# Fitting a helical minibinder to V-type proton ATPase subunit E

A lone tryptophan marked one edge of the binding site, a mostly helical, hydrophobic surface bordered by serines and charged side chains. The target was V-type proton ATPase subunit E from unclassified Elusimicrobiota. All structures and binding outcomes described here were computed, not measured.

Target sequence: MALQDIINKIKSDAELQSKQIEQSAVEERNRIINEAKQKGEEVYREIISKNEEKIKQERNRQLVFAGIESNKEILREKNRWLDESFKSSFEKIKSLTEGEYREFLKKLIINVVESGSEELVLAEEDYNKFGKKLLDEINKELKNGNLKLSSGKLDKGFILREGKREKNCTFDALFSNLREQIETEVAKKLFE

Starting binder: MSRRRRQRRRFRRFLRQVFEVLRRAESREEVVEAVTRFYLVYLQALADGIDPSELFRRARRER

Computed backbone of the complex, before any changes:
């Protein structure tokens, strides 16, 4: 083996090692850069995720506050509805058909009469419109019907009198009593 | 079945129907309509000689 062949192998081996060292350095540099890029992406995603969570939490807080304020307003409105509904319903019933009103009066008077000789007091409008006819019908249906008719200051309904005894069956009295008895039950159903 | 017992059962049924409307009410007009029907049921019960307070005692037990 010639001396020149030995020299050429030493140079070739040195060049190969130099290239291997350069490749390792480039690979290490690339690994460091890629790791830095990957860590940067992770930090970016963490920041985005944390911001998205904060936005969701703030949105949820705003929805809770809106729900609380909405519920308070609903409760205020339902309380107004309750108060107004009793008043409005009374006025609506006072304006119902005359035929239904007369039939109600007749039935209730017959139920409430005891002796059959009571004084029936009607509202002036009802007295003038149908008082005598209604009285005659009631007296025929009662066993010993001898009711007397008069008019008085009331809007709707009637009063029965006999001596010092008086039965107030005016709509004002009936509705006041019924409202007191049923207001709790209506409120329970409205707020259930 | 007696006449009075039939009438009480009829009125309790009407009350349950009115209470369902009240429970579902979403507007002022619905509440006014339901309360108006409530009063009409009570006025009819009075005209038929039924004590309105008796209608509630049985309704609580029937839930």

The 63-residue binder laid its second helix along the site, from target W81 to F104 and K107, with its first and third helices contributing from the sides. Below, positions up to 63 are the binder's and all higher numbers are the target's. Each mutant was made from, and compared with, the best design at that point, called the parent.

## The rim of the site

F to Y at position 19 increased predicted affinity. In helix 1, the phenylalanine had rested against target E185 and K189, whereas the tyrosine only grazed I182 and E185. Nearby, however, binder L22 reached E185, and R23 and A25 formed backbone hydrogen bonds with K189. The benefit may have come from this settling of the neighbours. Y19 was carried forward.

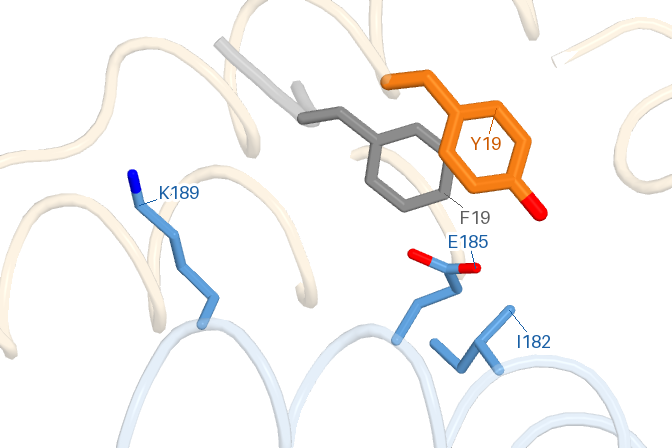
F to Y at position 19, with the old side chain in gray, the new one in orange, and target I182, E185 and K189 in blue. These views use one predicted model apiece and draw its polar contacts as dashes; a bond that most other predictions lack is treated as absent in the text.

Pairing R to Q at position 28 with L to V at position 46 decreased predicted affinity. Q28 traded packing against target W81 for a hydrogen bond to S85. At the other end of helix 2, V46 touched L108 but lacked the leucine's contact with L174 and its backbone hydrogen bond to N111. Either mutation could have been responsible.

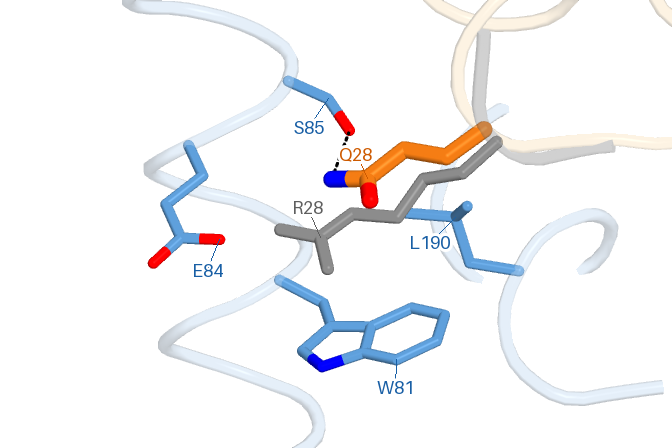
R to Q at position 28, beside target W81, E84, S85 and L190.

## The middle of helix 2

With R to G at position 28 and Y to Q at position 39, predicted affinity decreased. Glycine left little contact with target W81. Q39 hydrogen-bonded to S89 and lay against F86 and L178, but no longer reached F90, I93 or F175. An amide probably suited that greasy pocket poorly, although the glycine may also have destabilized the helix.

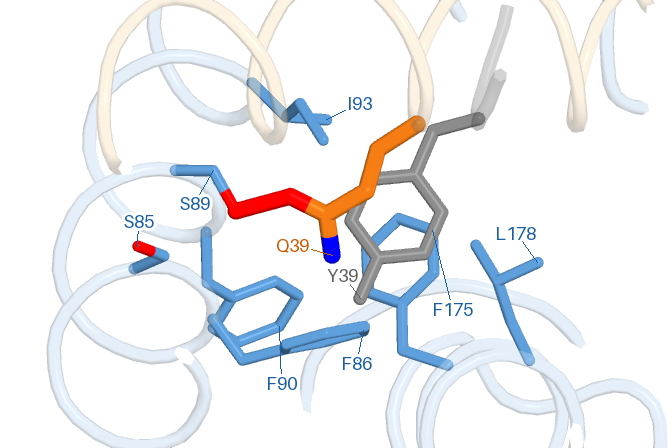
Y to Q at position 39, among target F86, S89, F90, I93, F175 and L178.

Y to F at position 39, together with D to N at position 48, produced a large increase in predicted affinity. F39 kept target F90, I93, F175 and L178, and exchanged S89 for L174. D48 had only brushed K107 and N111, and N48 made no lasting contact. Removing a hydroxyl from a hydrophobic pocket was a plausible explanation, since burying one costs its hydrogen bonds to water, but neither mutation was tested alone. Both entered the parent.

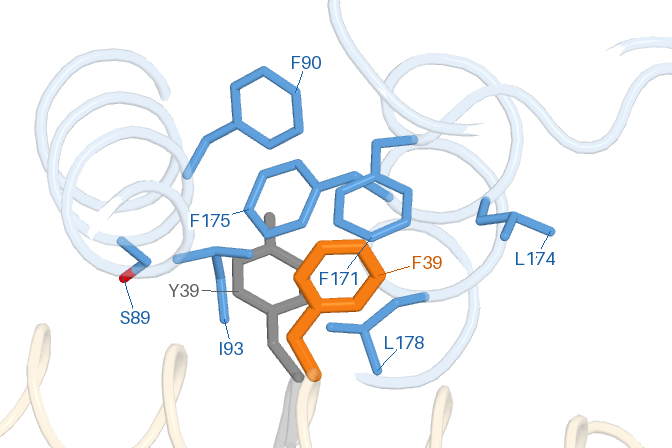
Y to F at position 39, surrounded by target F90, I93, F171, L174, F175 and L178.

The mutant carrying T to V at position 36 and F to M at position 38 left predicted affinity essentially unchanged. V36 added target S89 and K92 to the threonine's contact with I93, while M38 covered L178 and I182 as the phenylalanine had. A long, flexible methionine could apparently stand in for the ring, unless the two effects cancelled. Neither mutation was kept.

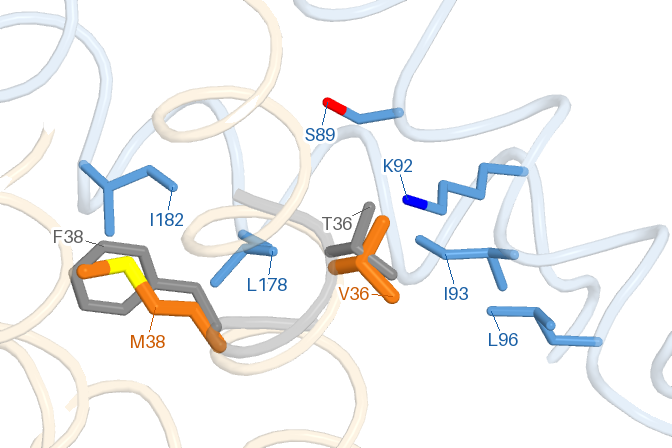
T to V at position 36 and F to M at position 38, with target S89, K92, I93, L178 and I182.

## The surface around target L178 and I182

Combining L to A at position 46 with F to H at position 56 decreased predicted affinity sharply. L46 had packed against target L108 and L174, while alanine merely skimmed L108 and N111. In helix 3, H56 retained Q181 and I182 but lost L178. Both mutations reduced hydrophobic coverage, so the cost may have been shared.

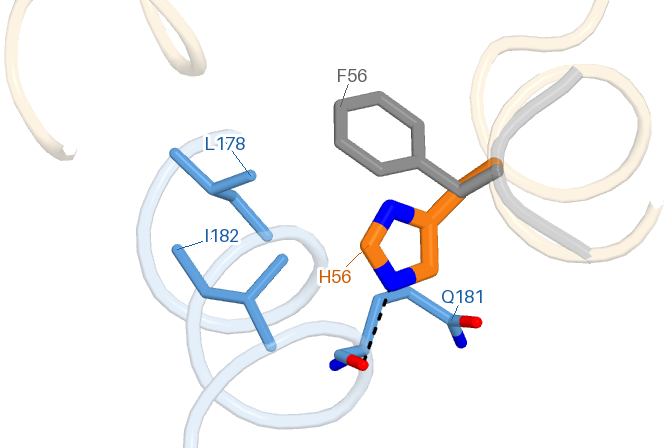
F to H at position 56, opposite target L178, Q181 and I182.

S to F at position 53 caused a large decrease in predicted affinity. The serine had hardly reached target Q181, and the new ring packed against both L178 and Q181. But the binder shifted, losing the L22 contacts with E185 and K189 and the R23 backbone bond to K189. Extra bulk here seemed to gain local contact at the expense of the overall fit.

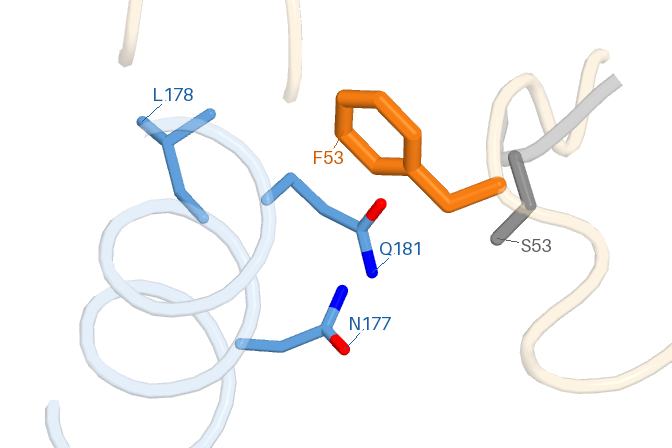
S to F at position 53, near target N177, L178 and Q181.

After Y to T at position 42, predicted affinity fell steeply. The tyrosine had stretched across target L174, N177 and L178, and the mutant could not be placed reliably on the target. There were thus no new contacts to interpret, though a short, beta-branched threonine was unlikely to span the same surface.

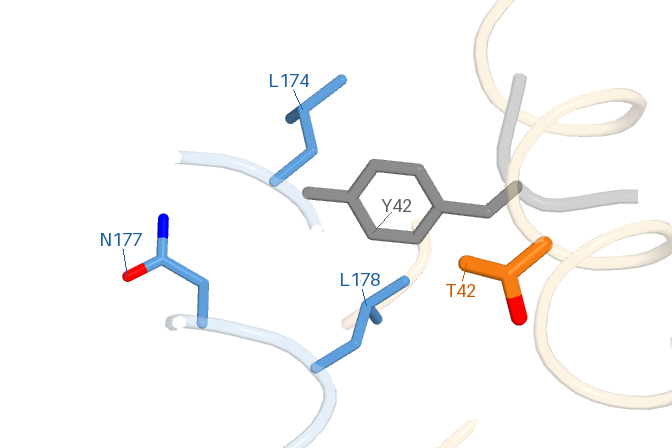
Y to T at position 42, with target L174, N177 and L178.

V to T at position 35 plus F to A at position 56 greatly decreased predicted affinity. V35 had nestled among target F86, S89, F175, I182 and V186, and F56 had covered L178, Q181 and I182. Neither replacement held a steady contact. Threonine is about the size of valine, which suggested a polarity problem at 35, whereas alanine probably lacked reach at 56. Their separate costs remained unknown.

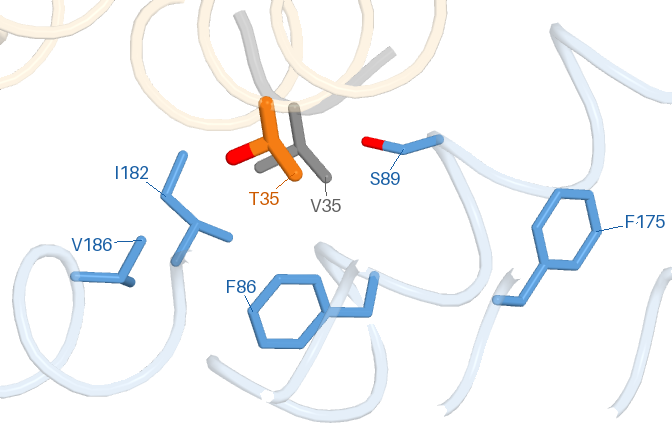
V to T at position 35, amid target F86, S89, F175, I182 and V186.

On its own, F to Y at position 38 brought a large decrease in predicted affinity. The ring stayed on target L178 but lost I182, and the salt bridge between binder E33 and target K92 disappeared. The added hydroxyl was probably hard to accommodate beside these aliphatic side chains.

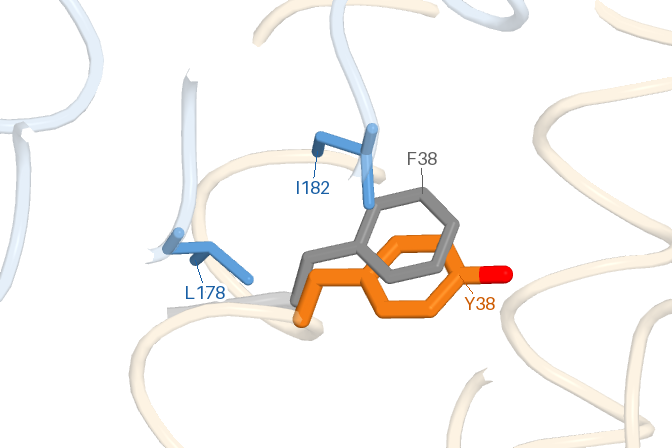
F to Y at position 38, next to target L178 and I182.

When E to S at position 33 accompanied Y to F at position 42, predicted affinity decreased. S33 gave up the salt bridge to target K92 and found no stable substitute, while F42 kept the tyrosine's contacts with L174, N177 and L178. The lost charge pair was the more visible explanation, but a role for the tyrosine hydroxyl could not be excluded.

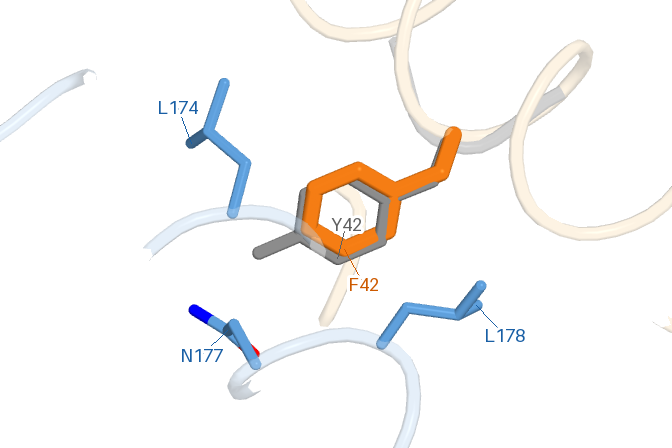
Y to F at position 42, alongside target L174, N177 and L178.

The mutant with F to I at position 39 and F to N at position 56 showed a steep decrease in predicted affinity. I39 touched target F86, S89 and L178, but not the ring's former partners F90, I93, L174 and F175. N56 had no persistent contact, and the binder moved on the target. Losing either aromatic anchor, or both, could have unseated it.

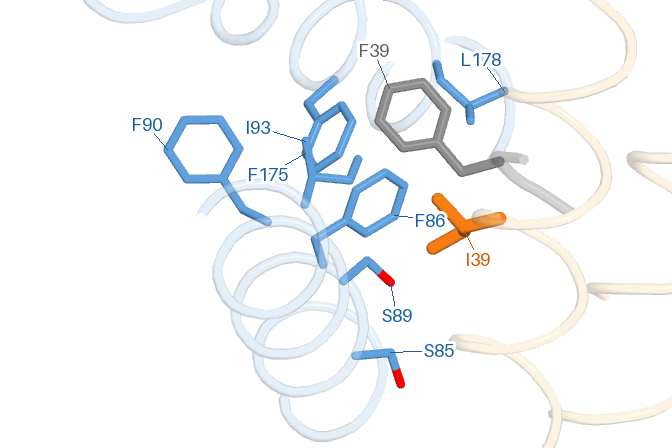
F to I at position 39, with target F86, S89, F90, I93, F175 and L178.

F to V at position 38 strongly decreased predicted affinity. Valine kept target I182 but lost L178, the reverse of tyrosine, and binder L22 and R23 let go of K189. Considering the methionine mutant too, this position appeared to need a nonpolar side chain long enough to bridge L178 and I182.

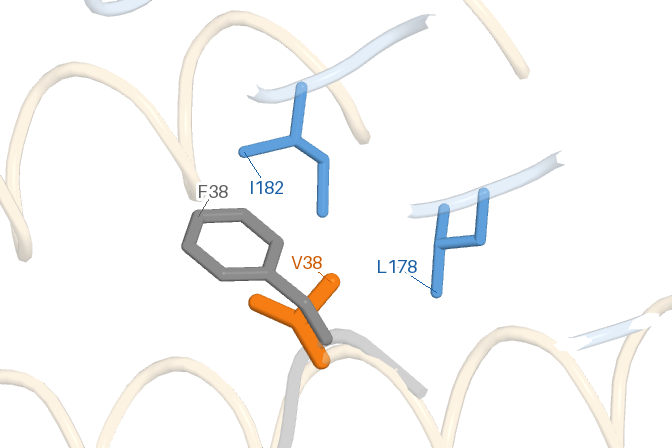
F to V at position 38, facing target L178 and I182.

## Around target K189 and F86

For A to L at position 25, the result was a large decrease in predicted affinity. A25, in the loop between helices 1 and 2, had made a backbone hydrogen bond with target K189. The mutant yielded no dependable bound arrangement, so crowding of the loop by leucine was only a guess.

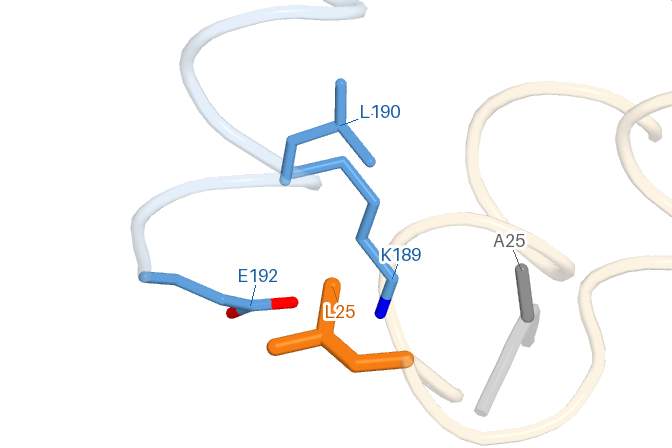
A to L at position 25, overlaid on the parent's pose near target K189, L190 and E192.

R to D at position 23 and V to I at position 35 together increased predicted affinity. D23 preserved the backbone hydrogen bond to target K189. I35 kept F86, S89, F175 and V186, and touched S85 in place of I182. A negative charge may have suited the nearby lysine, and isoleucine may have filled its pocket more fully, but the similar contacts did not settle which mattered. Both mutations were kept.

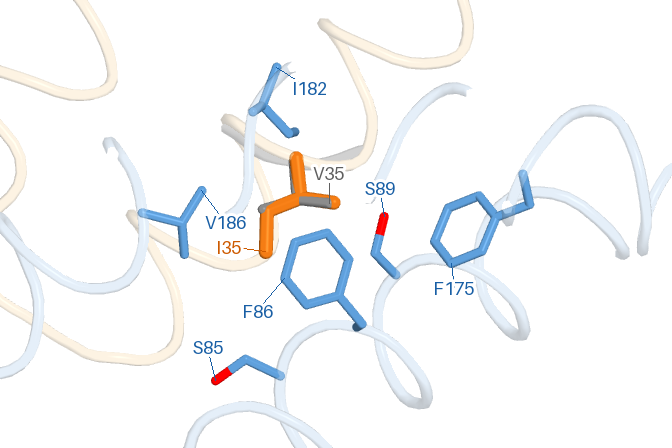
V to I at position 35, among target S85, F86, S89, F175 and V186.

## The whole interface

That mutant was the best design overall, with predicted affinity far above the start and a confidently modelled interface. It carried F to Y at position 19, R to D at 23, V to I at 35, Y to F at 39 and D to N at 48.

Final binder: MSRRRRQRRRFRRFLRQVYEVLDRAESREEVVEAITRFFLVYLQALANGIDPSELFRRARRER

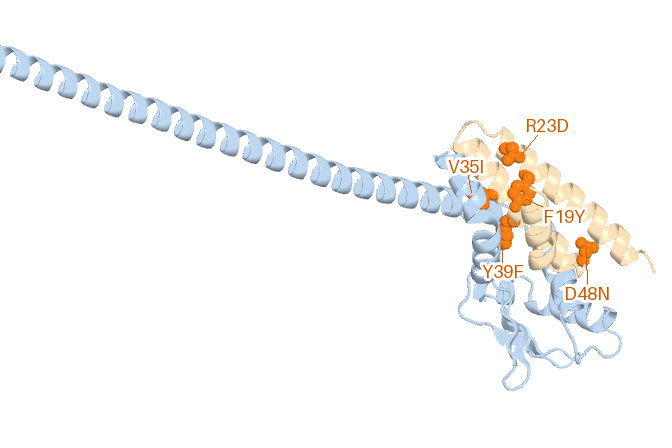
The final complex, with the target pale blue, the binder pale orange and the mutated side chains as orange spheres.

The predictions favored a continuous hydrophobic face on helix 2. That meant isoleucine or valine at 35 against target F86 and V186, phenylalanine or perhaps methionine at 38 across L178 and I182, phenylalanine at 39 beside F90 and F175, and an aromatic ring at 42 over L174 and L178. Binder L46 and F56 appeared to extend this face, although they were only ever changed in double mutants. At the rim, the favored designs had tyrosine at 19, a small residue at 25, backbone hydrogen bonds to target K189, R28 against target W81 and E33 paired with target K92.

The predictions argued against polar or shortened side chains in the core, and against bulk at 25 or 53, where a larger residue seemed to disturb how the whole binder sat.